Designing a minibinder against an Acinetobacter DUF1877 protein

A surface that mixes aromatic rings with charged side chains poses an awkward chemical problem. A binder has to cover the greasy parts without stranding a charge away from water or pressing like charges together. The site on this target, a DUF1877 family protein from Acinetobacter, was such a surface, and the starting design was a helical minibinder of 68 residues.

Target sequence: MKFSFTVTPYSDGIYAGLNMQIIPYDLQQNPNCDHSIVIDEIAFSLVEHLFLRDKKPWSHWGNTYLDAGEIAQVIAKLDTYKVYLEAKKYLRYNDNVRLLFKQETKFFKKKYPKYKVEVIKMMDDLIRFLSKLLEQDVDGLTIIGV

Starting binder: MSYSDDYRVELYRKLIEFLRAQGNDAVARALEAYLRGDGPEALAAPVSDEDIRAAIDAFEDYVFEQEQ

All structures and effects described here came from computation, and none was measured in an experiment. Each variant was built on the best design so far and compared with it. Substitutions always refer to the binder.

1. D49E lengthened an acidic side chain in helix 4, where aspartate had rested against the target's W58 and S59 and hydrogen bonded to the backbone of H60. The substitution was predicted to be damaging. Glutamate kept the backbone bond, added one to S59 and reached W61, but it left W58 and lay near the target's acidic E48. The longer side chain may have fitted this loop less well despite its new contacts.

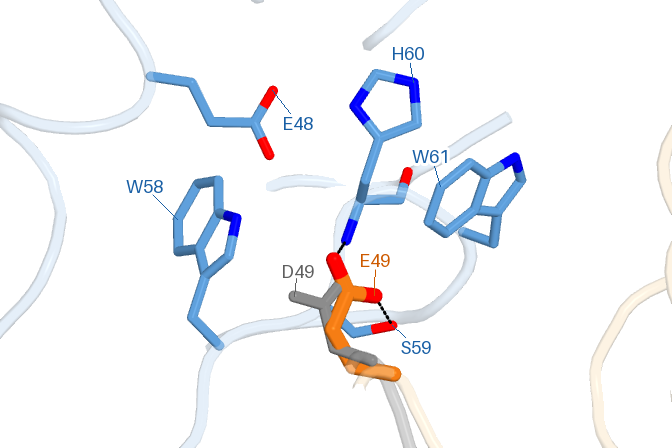
D49E beside target E48, W58, S59, H60 and W61, with the old side chain in gray, the new one in orange and target residues in blue. Throughout, dashed lines are the polar contacts of just the one model drawn; the text goes by what most predictions agree on, which may be fewer bonds.

2. R53V and E60D both altered helix 4. R53 had formed a salt bridge with target E48 and leaned on W61, while E60 had touched target F101 and K102 and hydrogen bonded to the K102 backbone. By the model, this variant was far less likely to bind. D60 preserved the glutamate's contacts and V53 still met W61, but the salt bridge was gone, as was the hydrogen bond from binder Y12 to W61. Losing the charge pair plausibly contributed, though the two substitutions were not separated.

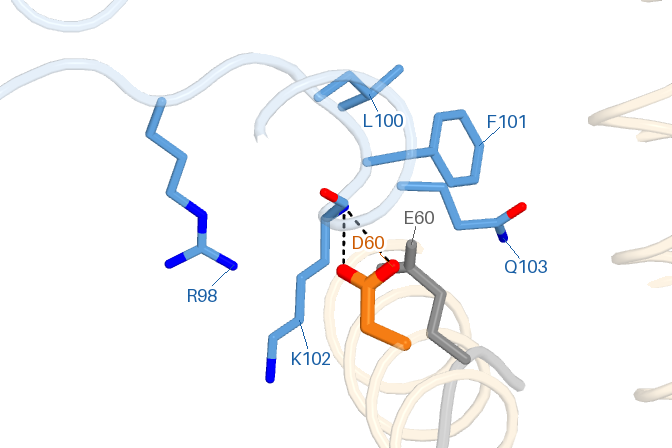
E60D with target R98, L100, F101, K102 and Q103.

3. E60D was next paired with L35Q, in helix 2, where leucine had lain against target L18. The pair was predicted to be harmful. Both new residues kept their partners, although binder R8 lost its salt bridge to target E41. A polar amide is a poor match for a leucine, but either substitution could have been responsible.

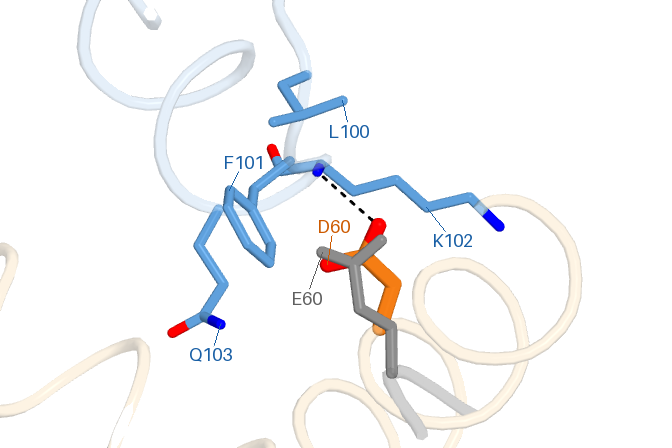
E60D with target L100, F101, K102 and Q103.

4. R53T and E60K replaced the arginine paired with target E48 and the glutamate lying along F101 and K102. The prediction was severely damaging, and the model could not place the binder reliably. There were therefore no contacts to interpret, though threonine cannot form a salt bridge and a lysine might be repelled by target K102.

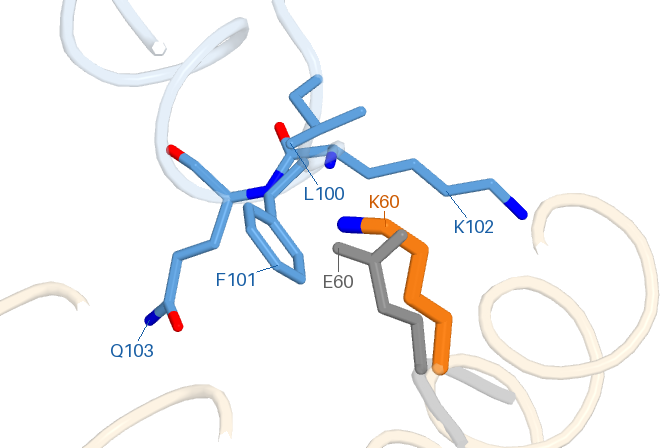
E60K overlaid on the earlier design's pose, with target L100, F101, K102 and Q103.

5. D5S and D57A removed two negative charges. D5, in helix 1, had touched target A16 and G17 close to the acidic D40, and D57, in helix 4, had only grazed target R98 and K102. Together they were predicted to be advantageous, and this variant became the best design so far. S5 just brushed G17, and A57 had no lasting contact. Relief of repulsion from D40 was a reasonable explanation, although D57A may have shared the credit.

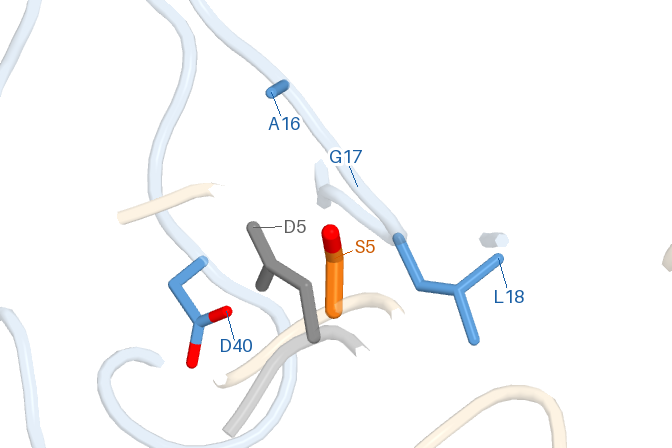
D5S with target A16, G17, L18 and D40.

6. This variant combined L11Y, D49E and V63E. L11, in helix 1, had sat against target F101, D49 had held the loop from W58 to H60, and V63 had no regular partner. By the model, the result was less likely to bind. Y11 stayed on F101, E63 skimmed Q103, and E49 again traded W58 for other loop contacts. Since D49E had been unfavorable alone, it was a likely contributor.

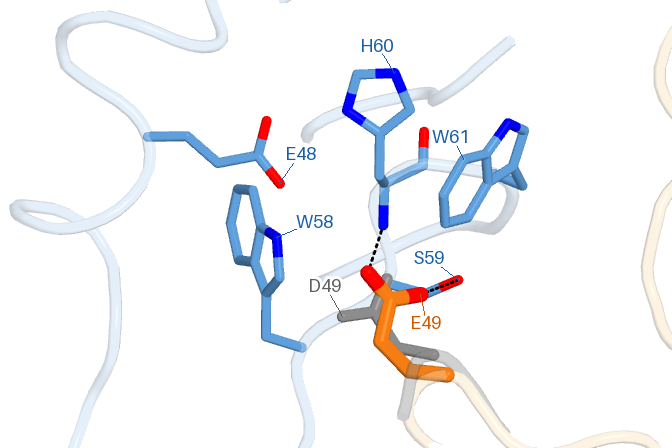
D49E with target E48, W58, S59, H60 and W61.

7. A30L in helix 2 came with I52V and V63E in helix 4. Of the old residues, only I52 had consistently touched the target, at W61. The combination was predicted to be helpful and was carried forward. V52 still met W61, L30 reached the edge of that ring, and E63 had no stable partner. Binder Y34 also gained contact with target E41. A better fit around the tryptophan may have been the cause, but no single substitution could be credited.

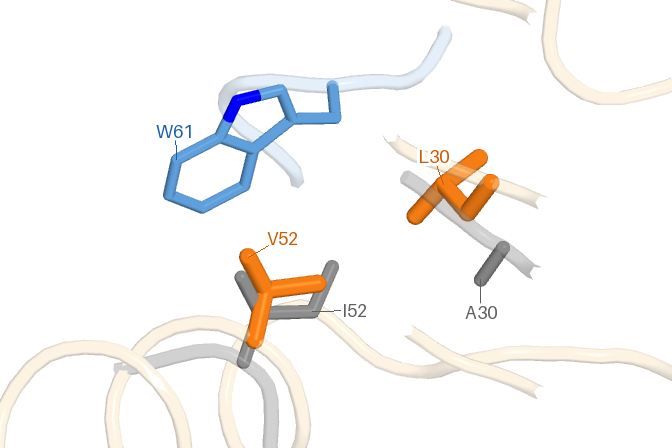
I52V and A30L around target W61.

8. M1S, Y7T and Y12E changed the binder's N-terminal end and helix 1. Its own M1 had no regular contact, and Y7 had touched the target's M1. Y12 had lain against target L18, E41 and F101, hydrogen bonding to E41 and W61. This variant was predicted to be very harmful, and no dependable binding arrangement emerged. Y12E was the strongest suspect, since it removed a well-connected ring and introduced an acid where target E41 would face it.

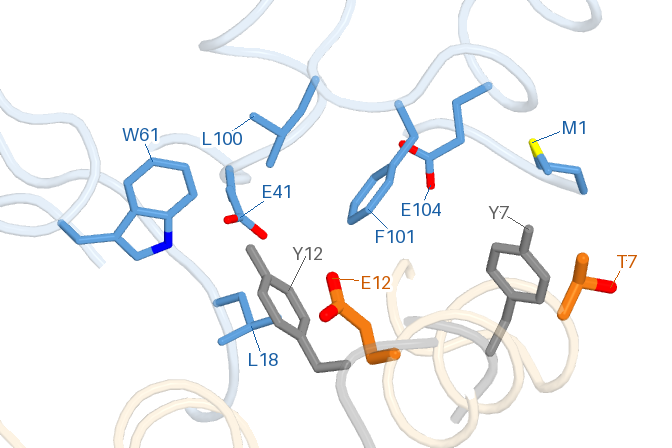
Y12E and Y7T with target M1, L18, E41, W61, L100, F101 and E104.

9. E60D was tested alone, shortening the side chain that had touched target F101 and K102. It was predicted to be damaging. Aspartate kept the bond to the K102 backbone but lost F101, and the neighboring binder D61 lost its salt bridge to K102. Glutamate's extra reach may have suited this spot, although D60 had touched F101 in variants 2 and 3, so that lost contact was at most a partial explanation.

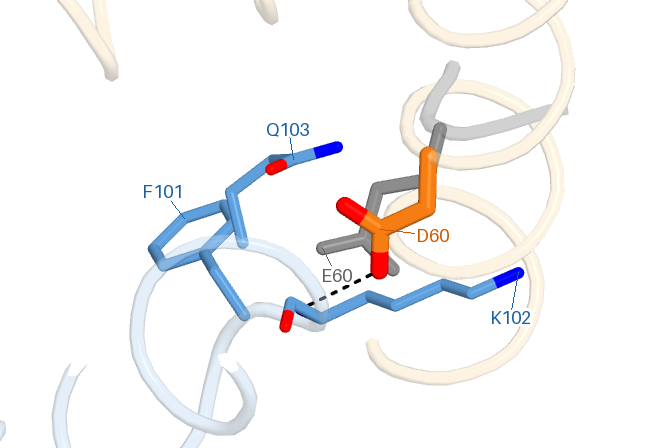
E60D with target F101, K102 and Q103.

10. G39S added a small side chain in a binder loop that had no lasting contact with the target. It was predicted to be tolerated, and the best design so far stayed as it was. Serine found no partner either, which probably explained the lack of effect.

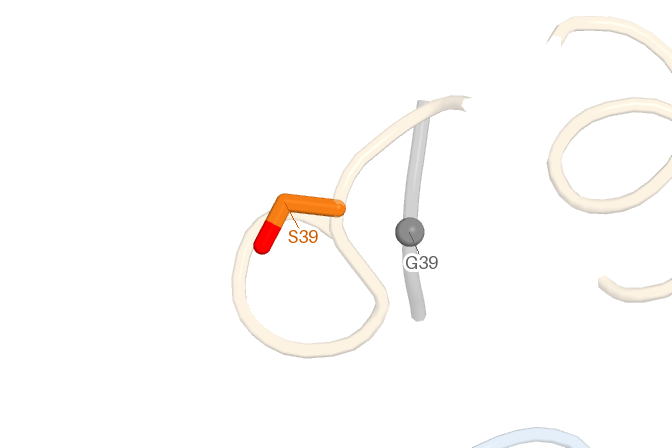
G39S, with no target residue close enough to be drawn.

11. Y3M replaced a tyrosine in helix 1 that had not engaged the target. The model found it harmless but no improvement, and it was not kept. Methionine also stayed out of the interface, suggesting that the ring mattered little there.

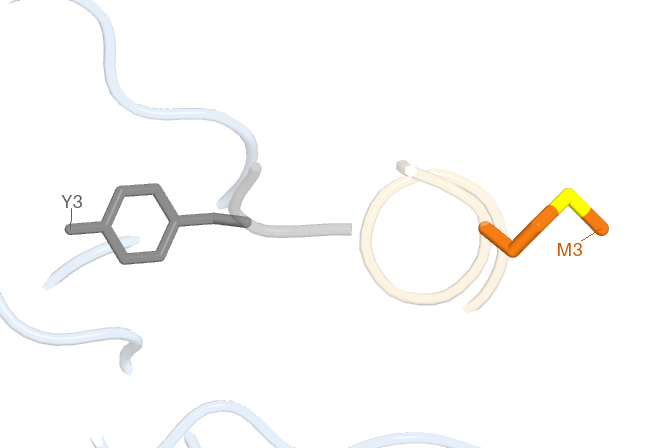
Y3M, with the old binder overlaid on the new pose and no target residue close enough to be drawn.

12. R8H, E41L and E60L were made together. R8, in helix 1, had touched target L18, E41 and I42 and formed salt bridges with D40 and E104. The binder's own E41, in helix 3, had no regular partner, while E60 had held target F101 and K102. The variant was much less likely to bind, by the model, and it sat differently on the target. H8 now hydrogen bonded to target E48 and R98 beside H60 and L100, and L60 lay on W61. Leucine's side chain cannot bond to the K102 backbone, which may have loosened the original arrangement, but the shift obscured each substitution's role.

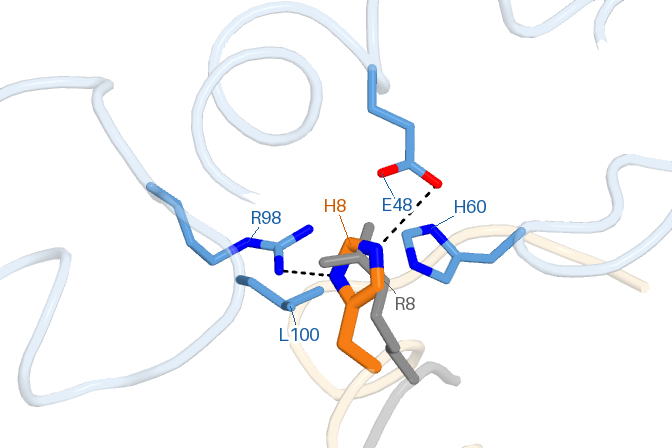
R8H, with the old binder overlaid on the new pose, beside target E48, H60, R98 and L100.

13. S5P, L31K and R53M touched three helices. S5 had brushed target A16, L31 had rested on W61, and R53 had contacted both W61 and E48. The set was predicted to be highly damaging, leaving the binder without a trustworthy placement. Any of them could have hurt: proline can disturb a helix, lysine brings a charge to a hydrophobic contact, and methionine cannot pair with an acid.

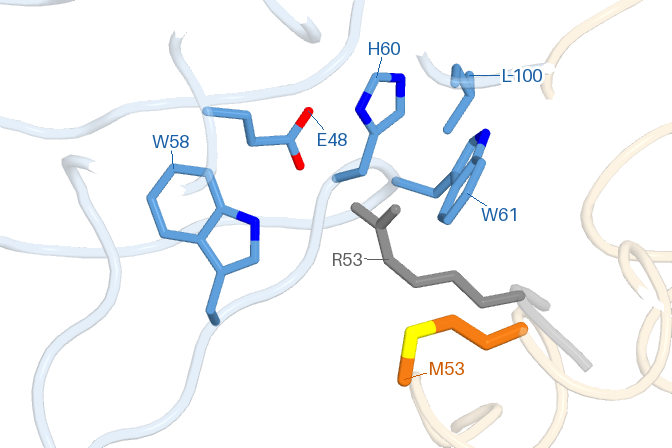
R53M overlaid on the earlier design's pose, with target E48, W58, H60, W61 and L100.

14. Y7E and D49L replaced the tyrosine touching target M1 and the aspartate bonded to the backbone of target H60. By the model, binding became far less likely, and the binder's position was too uncertain to read contacts from. Losing the ring, the hydrogen bond or both could have been the cause.

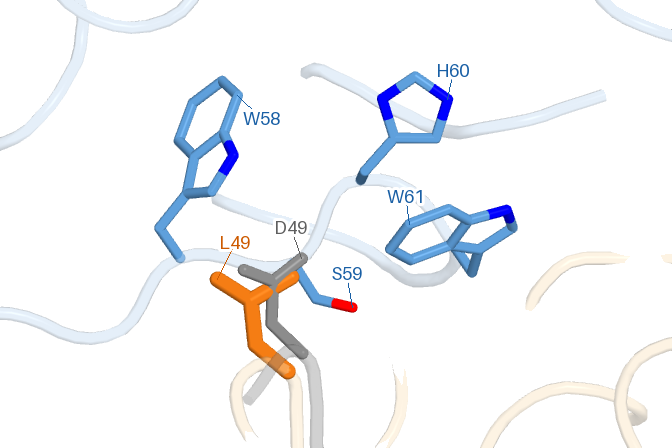
D49L overlaid on the earlier design's pose, with target W58, S59, H60 and W61.

15. R8H was made alone, replacing the arginine that had lain along target L18, E41 and I42 and paired with D40 and E104. It was predicted to be advantageous and gave a new best design so far. Histidine hydrogen bonded to target E41 and E104 and touched I42 and F101. Along the same helix, binder Y7, L11 and L15 gained contacts with target F107, E104 and F101, respectively, though binder D61 lost its salt bridge to K102. The compact ring probably let helix 1 settle more snugly while still bonding to the acids. This suggested that variant 12 had suffered from its other substitutions, or from their combination with histidine.

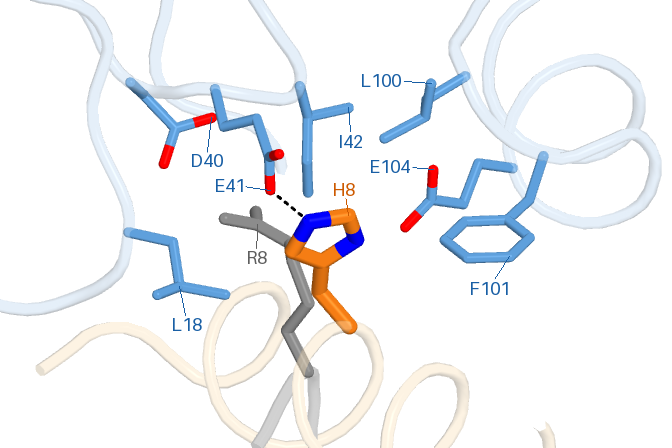
R8H with target L18, D40, E41, I42, L100, F101 and E104.

16. L11Y was combined with G39S and A42I. L11 had touched target F101 and E104, whereas G39 and A42, the latter in helix 3, had no regular partners. The variant was predicted to be harmful. Y11 kept only F101, and S39 and I42 stayed out of contact. Binder H8 lost its bond to target E41, while binder Y7 and L15 left F107 and F101. Tyrosine may have been too bulky here, consistent with variant 6, but it was never tested alone.

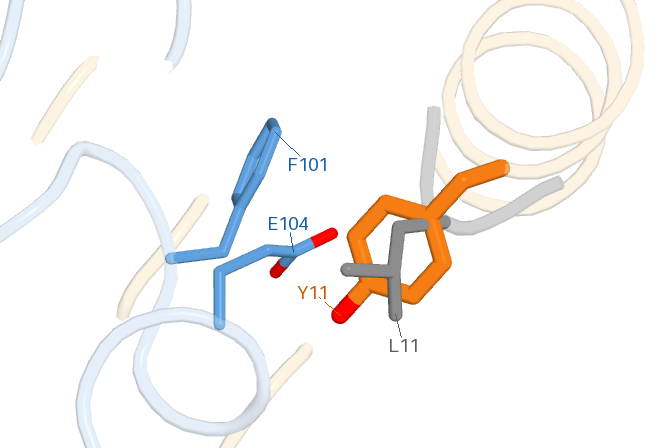
L11Y with target F101 and E104.

The best design overall was variant 15, which carried D5S, R8H, A30L, I52V, D57A and V63E. Its interface was modelled with confidence, and it was predicted to be far more likely to bind than the starting design.

Final binder: MSYSSDYHVELYRKLIEFLRAQGNDAVARLLEAYLRGDGPEALAAPVSDEDVRAAIAAFEDYEFEQEQ

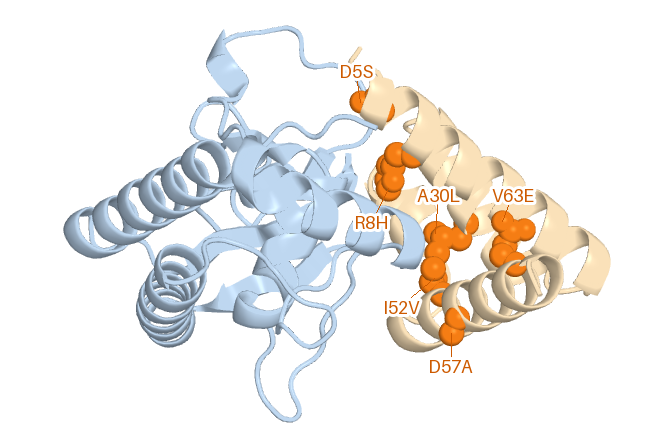
The final complex, with the target in pale blue, the binder in pale orange and side chains that differ from the start as orange spheres.

The predictions favored hydrophobic cover for the target's two central rings, with binder L31, Y34, V52 and I56 around W61, and L11, L15 and I56 on F101. Binder L35 covered target L18, and Y7 met target M1 and F107. Among the target's acids, the model favored rings that can hydrogen bond, with binder H8, Y12 and Y34 all bonding to E41. Along helix 4, it favored aspartate at 49 for the target's H60 backbone, arginine at 53 for E48, and glutamate at 60 for the K102 backbone.

The clearest things to avoid were lengthening binder D49 and shortening E60, each predicted to be harmful alone. Evidence from combined substitutions also argued against losing R53 or either tyrosine at 7 and 12, enlarging L11, putting polar residues at 31 or 35, and keeping an acid at position 5 near target D40.